Nanobody substitutions against ribonuclease VapC

The target is ribonuclease VapC from Halobacteria.

Target sequence: MLLDTSFLIDLMNGEEGAVEKARELEADLVQQRLSAMTLFELYYGIARASRSAEERETVESVLASKPIHPADTAVMRKAGRLSGELANDGTPVGDVIIAATAQVVDEPVLTRNESDFDRLGVDIESY

Starting nanobody, numbered sequentially along the chain: QVQLVESGGGMVQPGGSLRLSCAASGFFFSLASMSWVRRAPGKGPEWVSTISNLGSSTSYADSVKGRFTISRDNAKNTLYLQMNSLKPEDTALYYCARVKVLTGPGEYDHWGQGTQVTVSS

Structure prediction before any mutation:
Amino acid sequence: MLLDTSFLIDLMNGEEGAVEKARELEADLVQQRLSAMTLFELYYGIARASRSAEERETVESVLASKPIHPADTAVMRKAGRLSGELANDGTPVGDVIIAATAQVVDEPVLTRNESDFDRLGVDIESY
Amino acid sequence: QVQLVESGGGMVQPGGSLRLSCAASGFFFSLASMSWVRRAPGKGPEWVSTISNLGSSTSYADSVKGRFTISRDNAKNTLYLQMNSLKPEDTALYYCARVKVLTGPGEYDHWGQGTQVTVSS
């Protein structure tokens, strides 16, 4: 399971659907994987936060148990091709990189933003 | 369902001590930063103290520094406030609150019902 950034933020904020989904994944021993793009987005958020030390500790707690797949040549090649095929339809490049990572690792994307990933040729898991 | 239940309030003389507790359920307590907020009669909410999710970072309002200590026990899903050298000005309804991170304009998204602390001779 490749976790979208929105899922982790909802989990850190104790959103009921995210909490239940996290418990389900743990109970079923589902591998919880992250894109390197999620790392970028979380640390961008910490840098903008008024309580950056507290928020860093929370973010790092969530990251500690989850493998991060690098944005390597395979990922970035797929992301470039996918972005070019979309022809600037307004899809954020971050979502394209997450979707490309999911394709490389052959895993569904867990997200609340199904419409953001519908066009990106990945299997979607919602919560 | 998120629940926050405060306890440990009561009446105490000036200079006395109280320990407040907040029992948390319905979320991953160890992923949440937590705060104590108080509301004195006829006044708006006043931030008292905040603790990070693992307890490595704490902060206090100037009015309580050196007298109050925030702590947490993540194995028991419980937040604490040790209040020493209490003053009449500390009389208030004390709430525990869950801190919102990264997503919203609001600082807190859930509150307990509060526990009353009254400091009088």

All structures and effects here are computed rather than measured, with each outcome drawn from a comparison of predicted interfaces.

Round 1 makes V101S and L102A in the nanobody's CDR3, and the pair is expected to reduce affinity. Beforehand, V101 rests against target E55 and hydrogen-bonds through its backbone to target N13, while L102 covers target G45 and I46. The variant has no reliably predicted pose. Shrinking both side chains probably sacrifices useful nonpolar surface, though their effects cannot be separated.

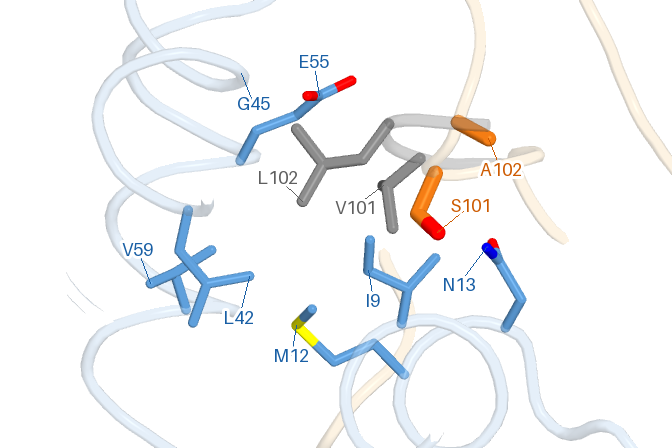
V101S and L102A laid onto the earlier pose near target N13, G45 and E55, with old side chains gray, new ones orange and target residues blue. Dashes in these pictures mark polar contacts in a single prediction; some don't hold up in repeat predictions, and the text doesn't count them.

Round 2 tries L54V in CDR2, with lower affinity expected. L54 lies against target E57 and gives it a backbone hydrogen bond. Valine is shorter and branches closer to the backbone, which might disturb that arrangement, but the variant's placement is too uncertain to tell.

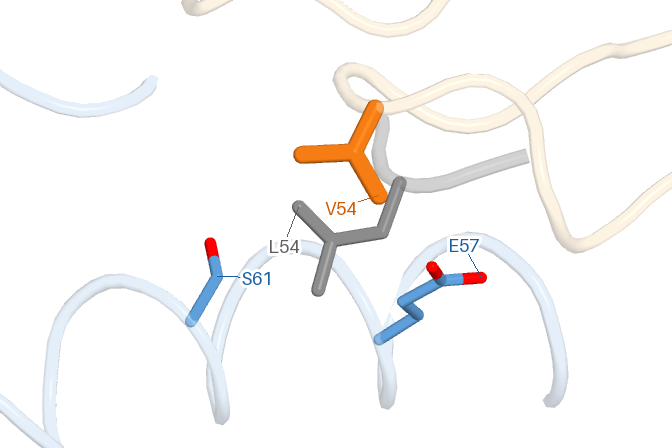
L54V beside target E57 and S61.

In round 3, D109T in CDR3 is expected to enhance affinity greatly. Aspartate only grazes target N13, whereas threonine settles against it. Binder R98 also gains contact with N13 and a hydrogen bond to the backbone of target M12, although CDR2 loses some contact with target E54 and E57. Removing a negative charge near an acidic target may contribute. The working design now carries T109.

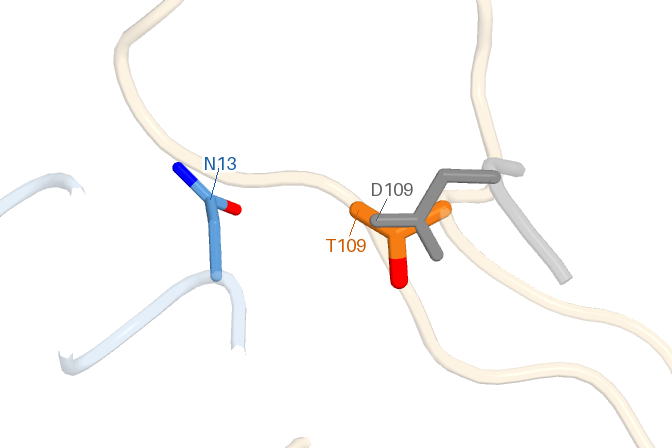
D109T next to target N13.

Round 4 puts N53R into CDR2, and a large drop in affinity is predicted. N53 hydrogen-bonds to E57, T58 and S61 along a target helix, using both its backbone and its short amide side chain. No dependable pose emerges with arginine, which is probably too long to reproduce that network, however suitable its charge looks.

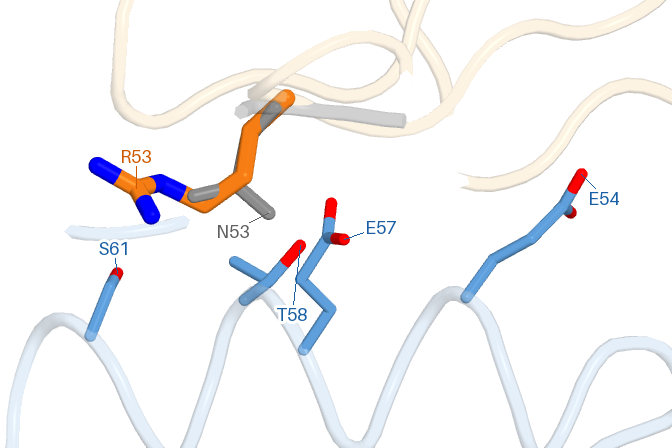
N53R among target E54, E57, T58 and S61.

The substitution in round 5, L102F, is expected to enhance affinity. Phenylalanine keeps leucine's contacts with target G45, I46 and E55, reaches target I9 and L42, and adds a backbone hydrogen bond to E55. The ring seems to fill a mostly hydrophobic recess more completely. Binder T50 also gains a hydrogen bond to target R51, and F102 joins the working design.

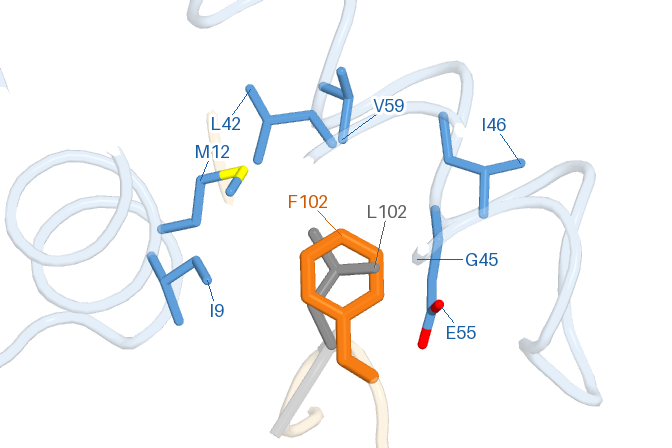
L102F with target I9, L42, G45, I46 and E55.

Round 6 tests T109L, which is expected to reduce affinity sharply. Both residues touch target N13, so the local contacts explain little. Elsewhere, binder L31 loses target L11 and the T50 bond to target R51 disappears. A larger, wholly nonpolar side chain may sit poorly beside the asparagine and shift the nanobody.

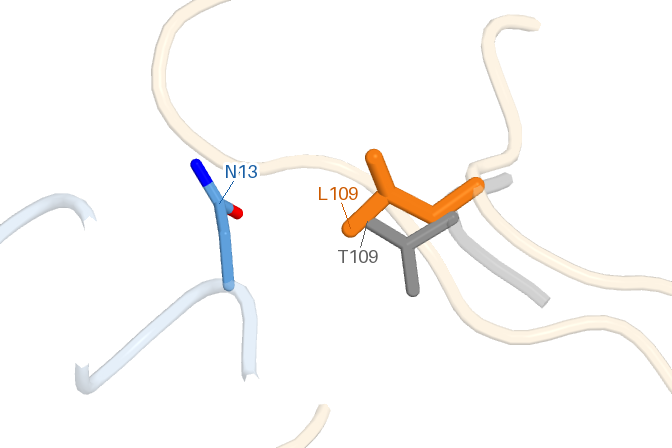
T109L next to target N13.

With F28P in CDR1, round 7 lowers the predicted affinity. F28 spreads across target L11, V19, A22 and R23, while proline reaches only V19. This largely nonpolar helical patch apparently needs a broad side chain to cover it, and proline may also constrain the loop.

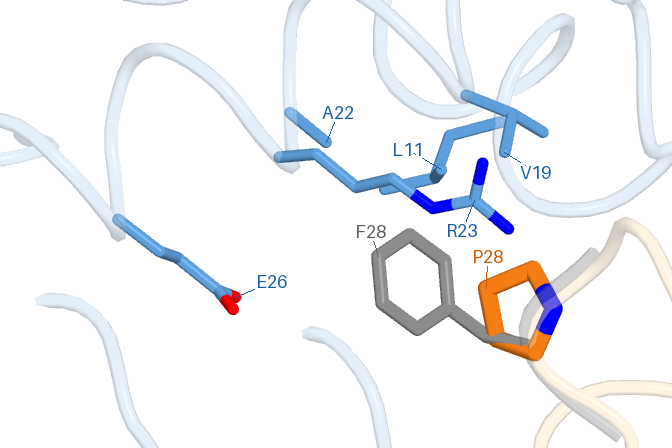
F28P facing target L11, V19, A22 and R23.

Round 8 combines S52T in CDR2 with V101F, and much weaker binding is expected. T52 keeps serine's contact with target E54 and its hydrogen bond to target E57. F101 retains target M12 and N13 and adds E55, T58 and V59, but binder T50 loses its bond to target R51. Either substitution could be crowding the interface, so extra contacts need not mean a better fit.

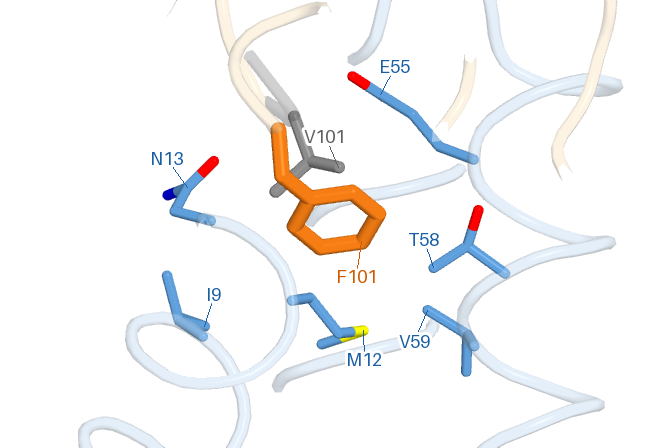
V101F surrounded by target M12, N13, E55, T58 and V59.

In round 9, V101K is expected to leave affinity about the same. Lysine adds a salt bridge to target E55 and a hydrogen bond to target T58, but its neighbor F102 loses touch with target I9 and L42. The polar gains plausibly cancel against the hydrophobic losses. The working design keeps valine.

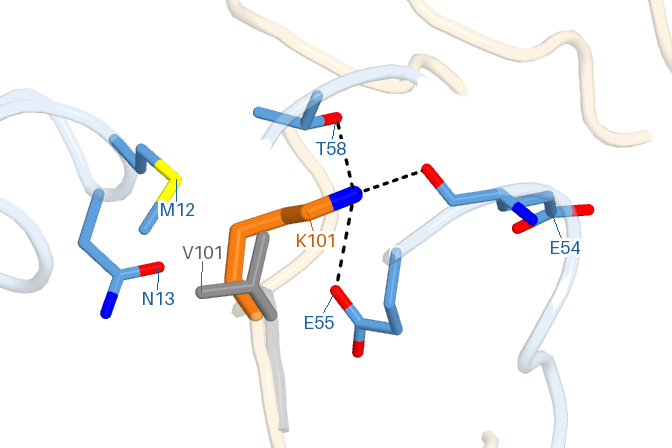
V101K near target M12, N13, E55 and T58.

Round 10 makes S52N, and predicted affinity falls steeply. Like serine, asparagine touches target E54 and hydrogen-bonds to target E57. Next door, however, binder N53 loses hydrogen bonds to target E57 and T58. The likely reading is that position 52 must stay small for N53 to seat properly.

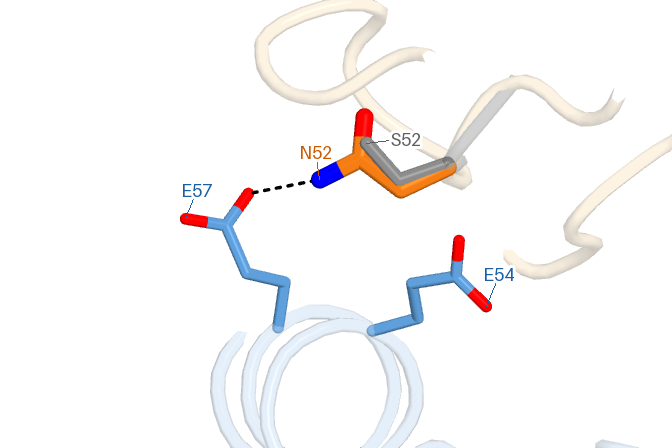
S52N beside target E54 and E57.

Round 11 pairs S52Y with T109K and is expected to reduce affinity considerably. Tyrosine lies across target A53, E54 and E57, trading serine's bond to E57 for one to the E54 backbone, and binder N53 loses its backbone bond to E57. Lysine leaves target N13 for a salt bridge with target E15. Bulk at 52 is a plausible cause, but losing the N13 contact could matter too.

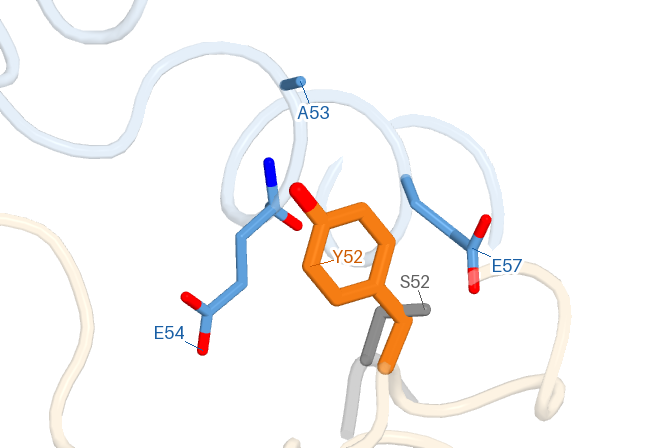
S52Y alongside target A53, E54 and E57.

For round 12, S59A in CDR2 and K100L in CDR3 together are predicted to weaken binding. The original residues are peripheral, with S59 skimming target R51 and E54, and K100 skimming target N13 and E55. Alanine makes no lasting contact, leucine leans on N13, and the T50 bond to target R51 is lost. Giving up a positive charge near an acidic surface may be part of the cost.

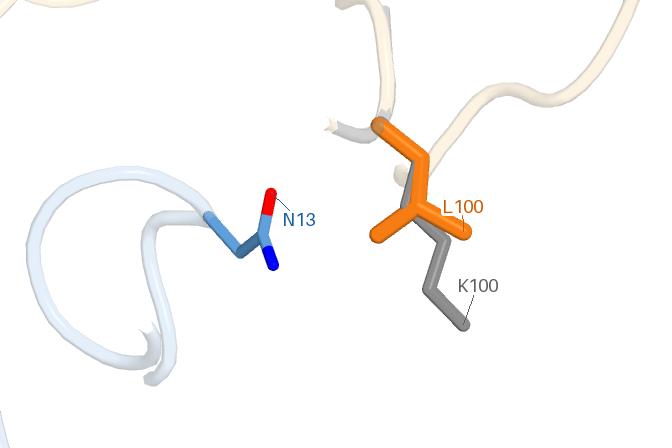
K100L next to target N13.

Round 13 introduces N53H and T103R, for which a large loss of affinity is expected. T103 in CDR3 only brushes target S50 and E55, whereas N53 is closely bonded to the target helix. The variant cannot be placed with confidence. Round 4 makes the loss of asparagine the natural suspect, although the arginine at 103 is never tested alone.

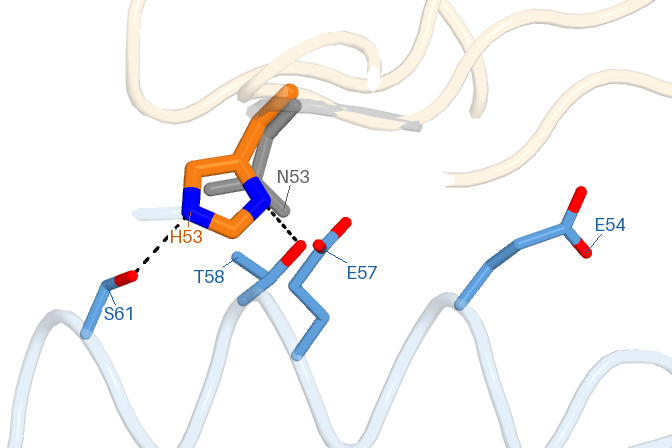
N53H among target E54, E57, T58 and S61.

In round 14, S33I in CDR1 and V101I are together expected to enhance affinity. S33 hardly reaches the target, while I33 rests against target E54 and E55. I101 keeps target M12 and N13 and extends to E55 and T58. New hydrogen bonds also link the binder's L31 backbone to target T58 and binder S57 to target E54. The isoleucines probably fill gaps against the carbon portions of these polar residues. Neither can be credited alone, and both enter the working design.

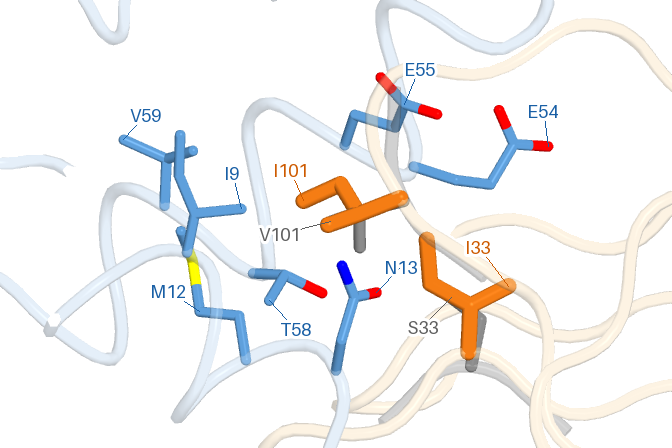
S33I and V101I with target M12, N13, E54, E55 and T58.

Round 15 applies I33N and S52Y, and affinity is expected to drop markedly. N33 hydrogen-bonds to target E54 and T58 but gives up E55, and Y52 again spans target A53, E54 and E57. Meanwhile, binder L31 loses its bond to T58, and binder N53 loses bonds to E57 and T58. The new polar contacts seem a poor exchange for the existing network, and neither substitution is kept.

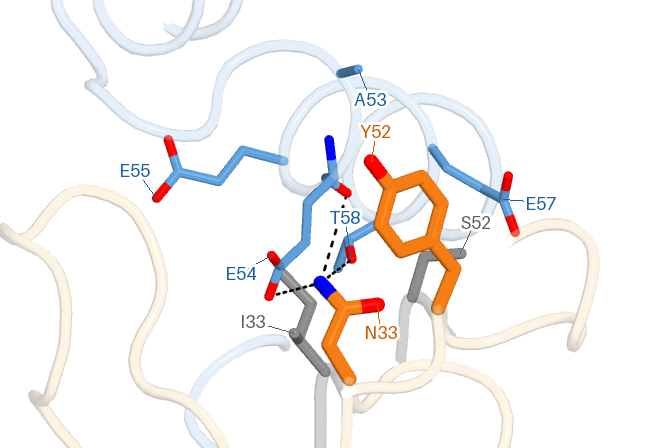
I33N and S52Y near target A53, E54, E55, E57 and T58.

The best design in the series is the one from round 14. It carries S33I, V101I, L102F and D109T, and is expected to have much higher affinity than the start, with a confidently predicted interface.

Final sequence: QVQLVESGGGMVQPGGSLRLSCAASGFFFSLAIMSWVRRAPGKGPEWVSTISNLGSSTSYADSVKGRFTISRDNAKNTLYLQMNSLKPEDTALYYCARVKIFTGPGEYTHWGQGTQVTVSS

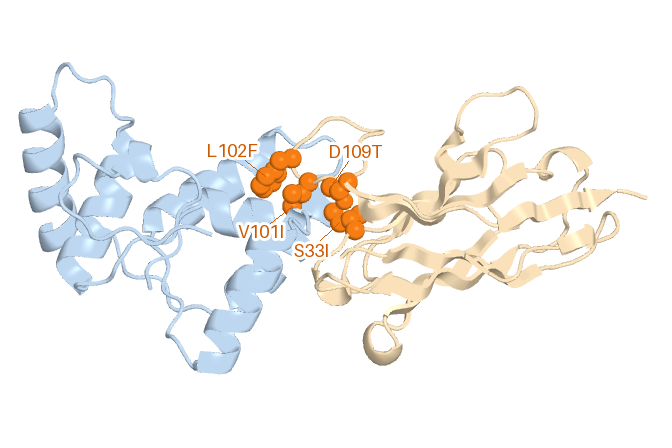
The whole final complex, with the target pale blue, the nanobody pale orange and side chains that differ from the start as orange spheres.

The predictions favor a binder that combines aromatic anchors with a compact polar grip. Phenylalanine at 28 covers the patch around target L11 and V19, and phenylalanine at 102 reaches target I9, L42 and I46. In CDR2, small S52, the amide of N53 and leucine at 54 hold the target helix running from E54 to S61. Isoleucines at 33 and 101 are favored as a pair, while R98 and a small, neutral threonine at 109 meet target N13.

The changes to avoid are enlarging 52, replacing N53, trimming the hydrophobic side chains, and putting leucine at 109. Although the site is rich in glutamate, no variant that introduces lysine or arginine improves predicted affinity. Added contacts appear to help most when they leave the N53 hydrogen bonds and both aromatic anchors in place.